A phenylalanine on one of the target's strands sits in the midst of this binding site, among hydrophobic side chains and stretches of backbone open to hydrogen bonding. The target is a cyanophage baseplate Pam3 plug gp18 domain-containing protein, possibly just one domain of it, and the binder is a 78-residue minibinder.

Target sequence: MSLFELPMSDEPSQEFTCEIGGTNYLFRIQLNVRGDLWTMDVSTADDEPILQGVALTLGVDLLSNERFTYGLLFLVDYTGQNADPTADNLADYGLIWSDELDG

Starting binder: MRELVRVDMMVQDKDGKKYPAVAIYDVETKQIVSPAAILSNVPIDPEMEKQIQARMKEVQKEIDEGKIEARPLPKFLN

The two are predicted to dock like this:
């Protein structure tokens, strides 16, 4: 099992690509000002949607979907406060991919 | 430089049903940075919480004894 951090910033609207399991995926992260929460969309490199509107919350696999059965994606709070991110503090958080491969 | 460890466990609810769970632990700060996620999204009851806390104490002991190696996280590029 290996842990890898995704290149998330603290920008209120951001996107990046990341290779997971040998395939590139597009991640979009946005602050939802109405709900004071952050959401994530995941699509293929050709911009076909896979997951939309996933809330960035602690304590869940963010990619609980049949396509990503070879690993888990977690939000981590580097301050250890056990709280979901708000508008002003995403810089204290990271996205961590944990593959299921031994290695 | 961050050193994180994935902690796997099986927890049992009050009715005896077992669930896999995963937490992320920061070895340097000695903090849980991702609380235990029950992979089937069921609510954590007090019996499950007790088991999670016991597992986290066991993991810290294994880290102190050098049985678990932590390394800096690589970052993915866009």
């Amino acid at each position: 099992m290996s842990l890898f951090e995704l290149p998330m910033s603290d920008e209120p609207s951001q996107e990046f690509t990341c290779e997971i399991g040998g395939t590139n995926y597009l991640f979009r992260i946005q602050l939802n000002v109405r709900g004071d929460l952050w959401t994530m969309d995941v699509s293929t490199a050709d911009d076909e949607p896979i997951l939309q509107g996933v809330a960035l919350t602690l304590g869940v696999d963010l990619l609980s979907n049949e396509r990503f059965t070879y690993g888990l994606l977690f939000l981590v709070d580097y301050t250890g406060q056990n709280a979901d991110p708000t508008a002003d503090n995403l810089a204290d958080y990271g996205l961590i991919w944990s593959d299921e491969l031994d290695g | 430089m961050r050193e994180l460890v994935r902690v796997d466990m099986m927890v049992q609810d009050k009715d005896g049903k077992k669930y896999p769970a995963v937490a992320i632990y920061d070895v340097e700060t000695k903090q849980i940075v991702s609380p235990a996620a029950i992979l089937s999204n069921v609510p954590i009851d007090p019996e499950m919480e007790k088991q999670i806390q016991a597992r986290m104490k066991e993991v810290q002991k294994e880290i102190d004894e050098g049985k678990i190696e932590a390394r800096p996280l690589p970052k993915f590029l866009n």

Every structure here is modelled, and every effect on binding is a prediction from scoring those models, not a measurement.

That phenylalanine is the target's F74, met by the binder's V22, I24 and A37. Binder V33 forms a backbone hydrogen bond with target D77, and a loop near the binder's C terminus does likewise with target E5. Replacements always refer to the binder, and each design is compared with the parent, the best design so far.

The first design combines R2A and F76L, and scores above the starting binder. Both sit in loops. Alanine gives up most of the arginine's packing against target Y78. Leucine keeps the backbone hydrogen bond to target E5 and adds packing against target F4, L6, C18 and W97, so its branched side chain may fit this hydrophobic patch better than a flat ring. The pair is carried forward.

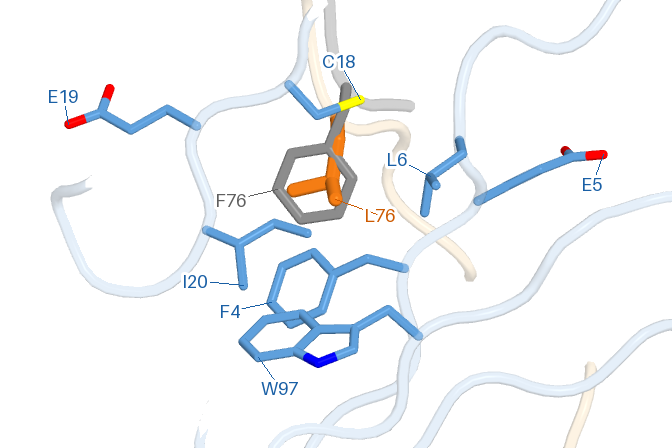
F76L beside target F4, L6, C18 and W97, with the old side chain gray, the new one orange and target residues blue. These views use one predicted model apiece and draw its polar contacts as dashes; the text follows the consensus of the predictions, so the two can differ.

With S34Q and R71E, predicted binding is much weaker. In the parent, S34 on the third strand lightly brushes target G59 and F74 to V76, while loop residue R71 hydrogen-bonds to the backbone of target M1. The variant has no reliable modelled placement. Glutamine may crowd its position, and glutamate cannot donate arginine's hydrogen bond. The parent stays.

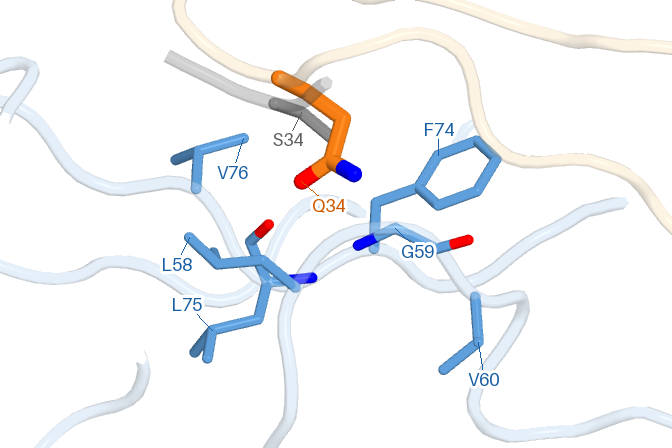
S34Q near target G59, F74, L75 and V76.

Q31E, A37G and L76F together score far below the parent and are dropped. Q31, on the third strand, had hydrogen-bonded to the backbone of target T79, loop residue A37 had rested on target G59 and V60, and L76 had occupied its hydrophobic patch. No dependable complex emerges, but losing the alanine's methyl group and the leucine's fit could both matter.

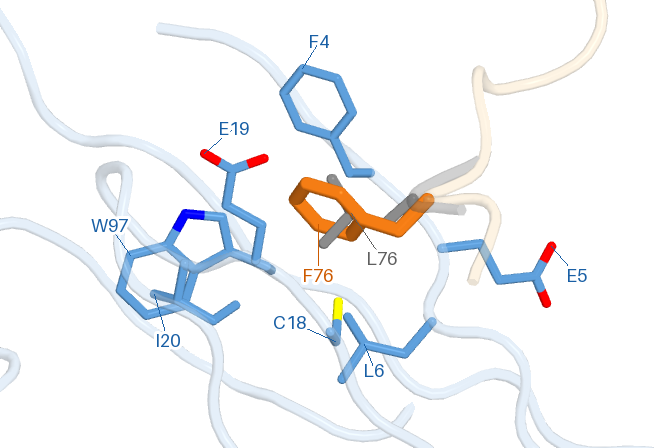
L76F among target F4, L6, C18 and W97.

The set A37L, L73Y and P74N is predicted to weaken binding greatly. Leucine adds bulk where alanine lies close to target G59. In the C-terminal loop, L73 had covered target L3 to E5, and P74 had leaned on target F4 while bonding to the E5 backbone. The model cannot place this binder with confidence, so crowding and a loop loosened by losing proline are only candidate causes.

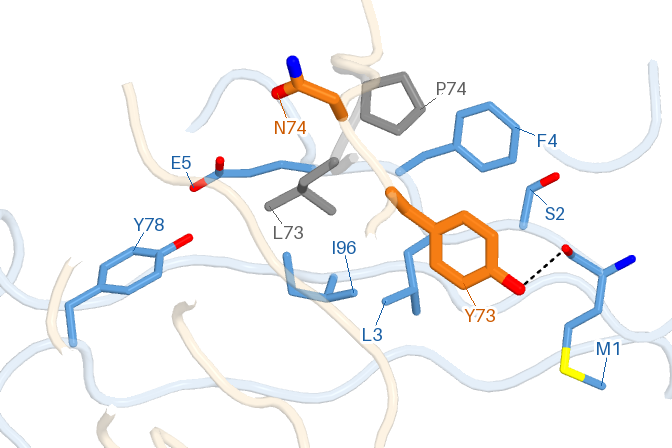
L73Y and P74N alongside target L3, F4 and E5.

N41A with N78L is predicted to be very harmful. These loop asparagines only graze the target, N41 at N65 and N78 at F16 and T17. Such faint contacts do not explain why the variant has no convincing docked arrangement. The parent is kept.

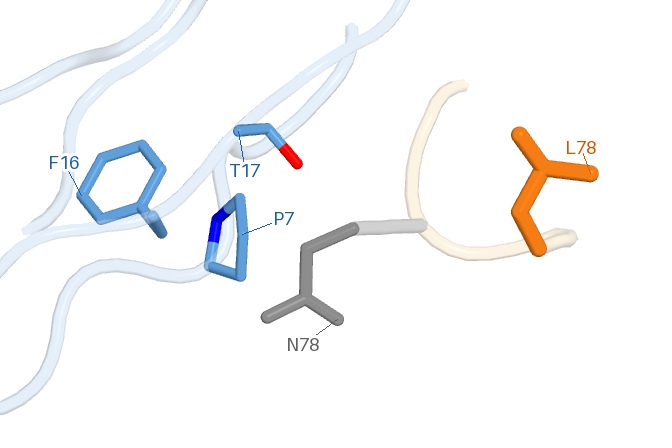
N78L near target P7, F16 and T17, with the variant laid onto the parent's pose.

A design carrying R6K, V33T and L73M scores far below the parent, and its position on the target is uncertain. R6, on the first strand, had lain against target M1 and L3, hydrogen-bonded to S98 and formed a salt bridge with E100. Lysine keeps the charge but lacks arginine's broad bonding group. Threonine puts a hydroxyl where V33 packed against target V76 to Y78, and methionine brings flexibility beside target L3 and F4. Any of these could contribute.

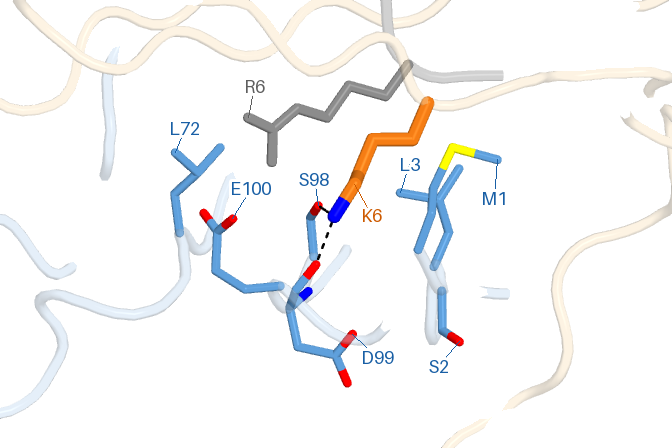
R6K near target M1, L3, S98 and E100.

For R6I, L39I and R71Q, predicted binding is far weaker, with no trustworthy complex. Isoleucine cannot reproduce the polar bonds of R6 to target S98 and E100. The other replacements reshape the loop residue that rests on target L72 and shorten the one that reaches the target's M1 backbone. Removing positive charge may suit this acidic target poorly.

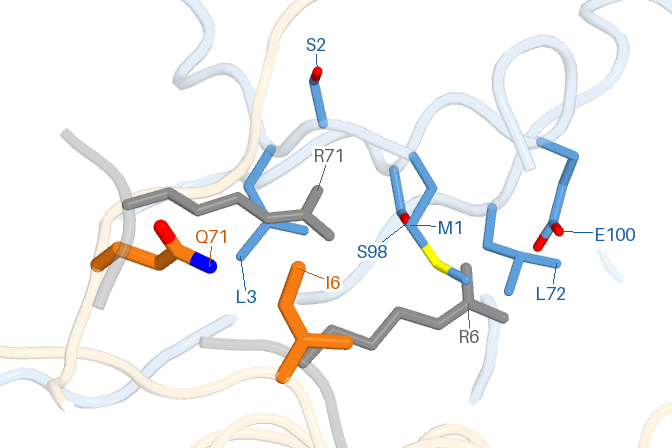
R6I and R71Q near target M1, L3, S98 and E100, with the variant laid onto the parent's pose.

Combining V5K, L39I and R71S is predicted to weaken binding sharply. V5, on the first strand, scarcely meets target L3, so a lysine there might act through the binder's own fold. The contacts of L39 with target L72 and R71 with target M1 are again at stake, but without a credible model of the complex the causes cannot be separated. The parent is unchanged.

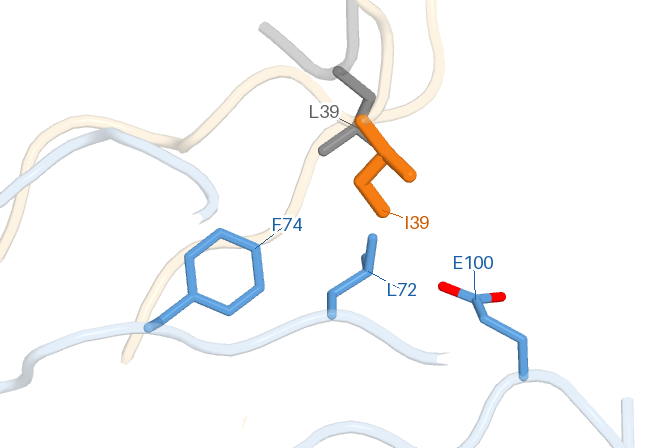
L39I beside target L72 and F74, with the variant laid onto the parent's pose.

Q31M, L73T and N78Q together are predicted to strengthen binding. Methionine exchanges the hydrogen bond to target T79 for packing against it, and still touches G80. The smaller threonine stays on target L3 and F4 while letting go of E5. Glutamine, longer than asparagine, now settles against target P7 and F16. The added packing may account for the gain, though no replacement is tested alone. This design becomes the parent.

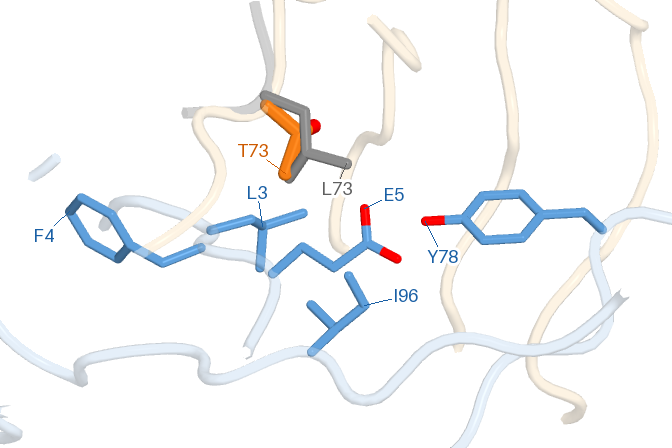
L73T next to target L3, F4 and E5.

With V5D and L39N, the design scores well below its new parent and is discarded. Aspartate, like valine, hardly touches target L3. Asparagine leaves target L72 and only skims S64, and binder P35 loses its contact with target G59. A short polar side chain probably cannot replace leucine's hydrophobic packing, although aspartate may also unsettle the first strand.

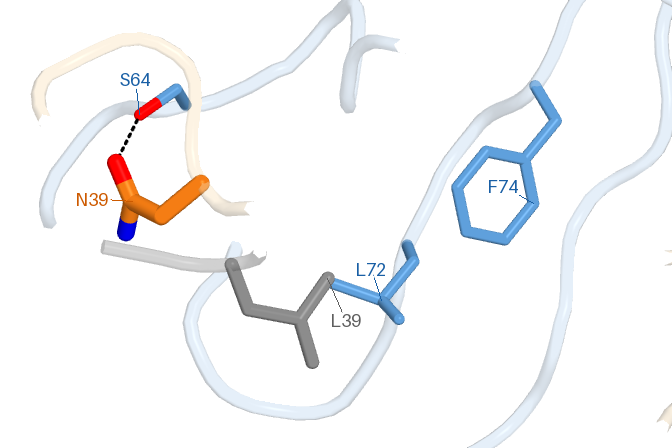
L39N among target S64, L72 and F74.

The pair K75N and L76F is predicted to be strongly harmful. Loop residue K75 had rested against target E5, which asparagine hardly reaches. Phenylalanine loses the backbone bond to E5 and lies against target P7, while binder L77 takes over F4 and C18. Farther off, binder L4, I24 and M31 lose contact with target Y78, I96 and G80, respectively. The tail appears to rearrange, at some cost to the wider interface.

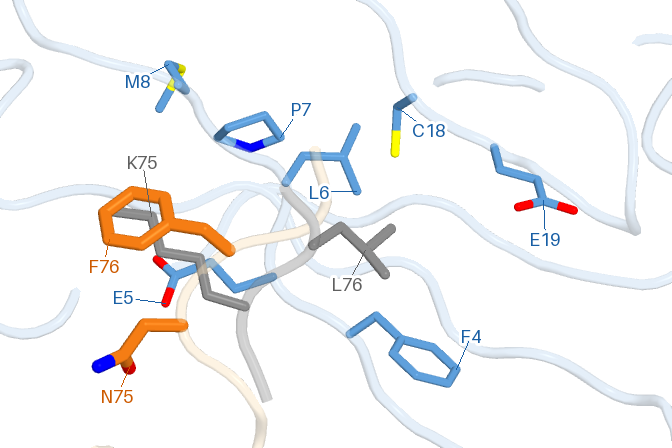
L76F and K75N near target F4, E5, P7 and C18.

Predicted binding is also much weaker with S34T and L76A. Threonine gains a hydrogen bond to the backbone of target L75. Alanine keeps the backbone bond to target E5 but no longer packs against F4 and C18, and binder Q78 comes away from target F16. The lost packing plausibly outweighs the new bond. The parent stays.

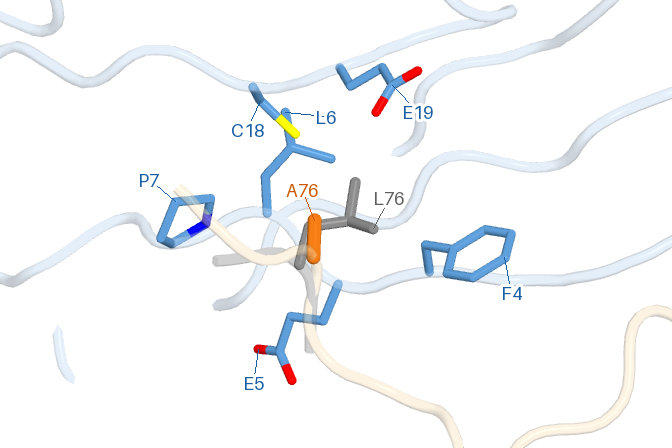
L76A facing target F4, L6 and C18.

A2R with I32Y scores above the parent and is carried forward. The restored arginine lies against target Y78, as alanine does in this parent. Tyrosine on the third strand, like the isoleucine before it, only brushes target G80, and binder I24 loses its contact with target V76. Arginine can offer an aromatic ring more surface, but the contacts do not clearly explain the gain.

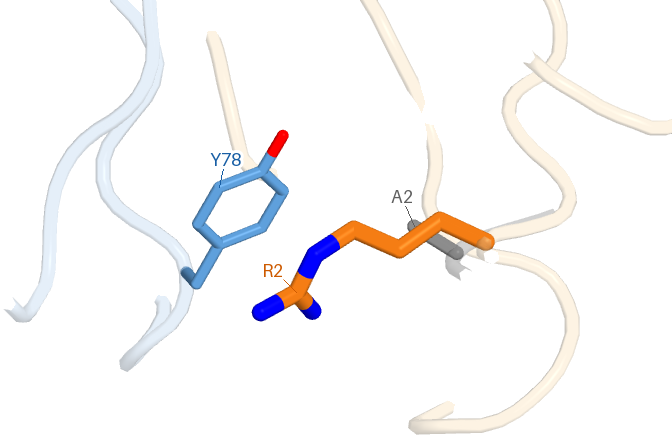
A2R beside target Y78.

R2V, V22F and N41M are together predicted to weaken binding substantially. Valine still meets target Y78, and phenylalanine on the second strand reaches target L72 as well as F74. Methionine gives up the hydrogen bond that N41 makes to target S64 in this parent and finds no stable partner. The binder shifts, separating its I24, P35 and A37 from target I96, N82 and F74, respectively. The larger ring may be pushing it out of place.

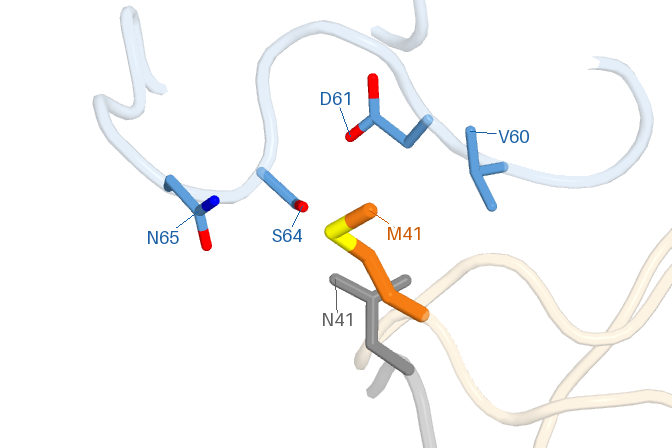
N41M near target D61, S64 and N65.

A37Q plus L77V scores far below the parent, with no well-defined complex. A37 had nestled against target G59, V60 and F74, whereas loop residue L77 only grazed target T17 and C18. Glutamine may be too large and polar for a space that alanine seems to fit closely. The parent is retained.

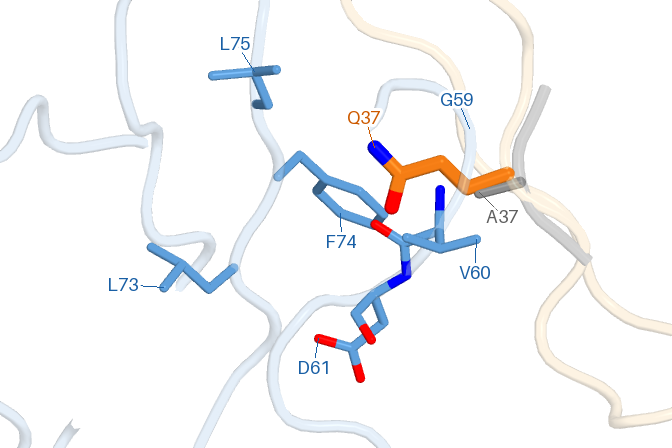
A37Q near target G59, V60 and F74, with the variant laid onto the parent's pose.

The combination P35Y, L39W and T73R is predicted to be highly harmful, and the binder's placement is again unresolved. Each enlarges a loop residue already in contact: P35 with target L58, G59 and N82, L39 with target L72, and T73 with target L3 and F4. Crowding is a reasonable guess.

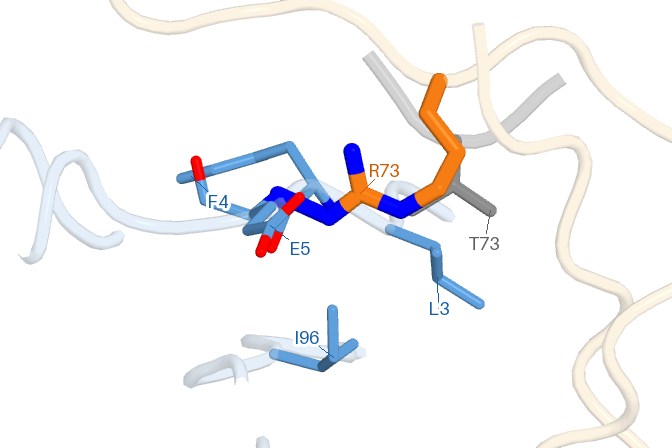
T73R beside target L3, F4 and E5.

The best design is therefore the one produced by A2R and I32Y. It scores far above the starting binder, and its interface is modelled with confidence. With R2 restored, its net replacements are Q31M, I32Y, L73T, F76L and N78Q.

Final binder: MRELVRVDMMVQDKDGKKYPAVAIYDVETKMYVSPAAILSNVPIDPEMEKQIQARMKEVQKEIDEGKIEARPTPKLLQ

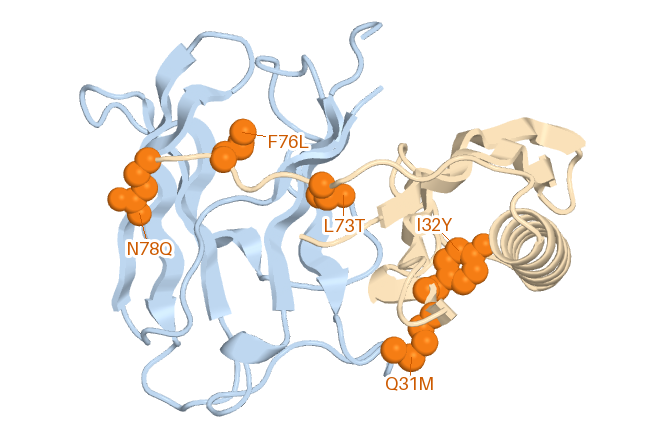
The final complex, with the target pale blue, the binder pale orange and side chains that differ from the start as orange spheres.

Because replacements always come in groups, the preferences at single positions are inferences. The predictions favor compact hydrophobic side chains across the middle of the site: binder V22, I24 and A37 around target F74, P35 against G59, L39 on L72, and L4 and V33 by Y78. They favor keeping R6 for target S98 and E100, R71 near the target's N terminus, N41 for S64, and a small serine at binder position 34. At the rim, the best design uses R2 against target Y78 and M31 against T79 and G80.

In the binder's tail, the predictions favor leucine at position 76 for target F4 and C18, supported by T73, P74 and Q78, with the backbone bonds to target E5 intact. They disfavor designs that add bulk at binder positions 22, 35, 37 or 39, strip the side chain from 37, make 39 polar, or trade the leucine at 76 for a ring or a methyl group.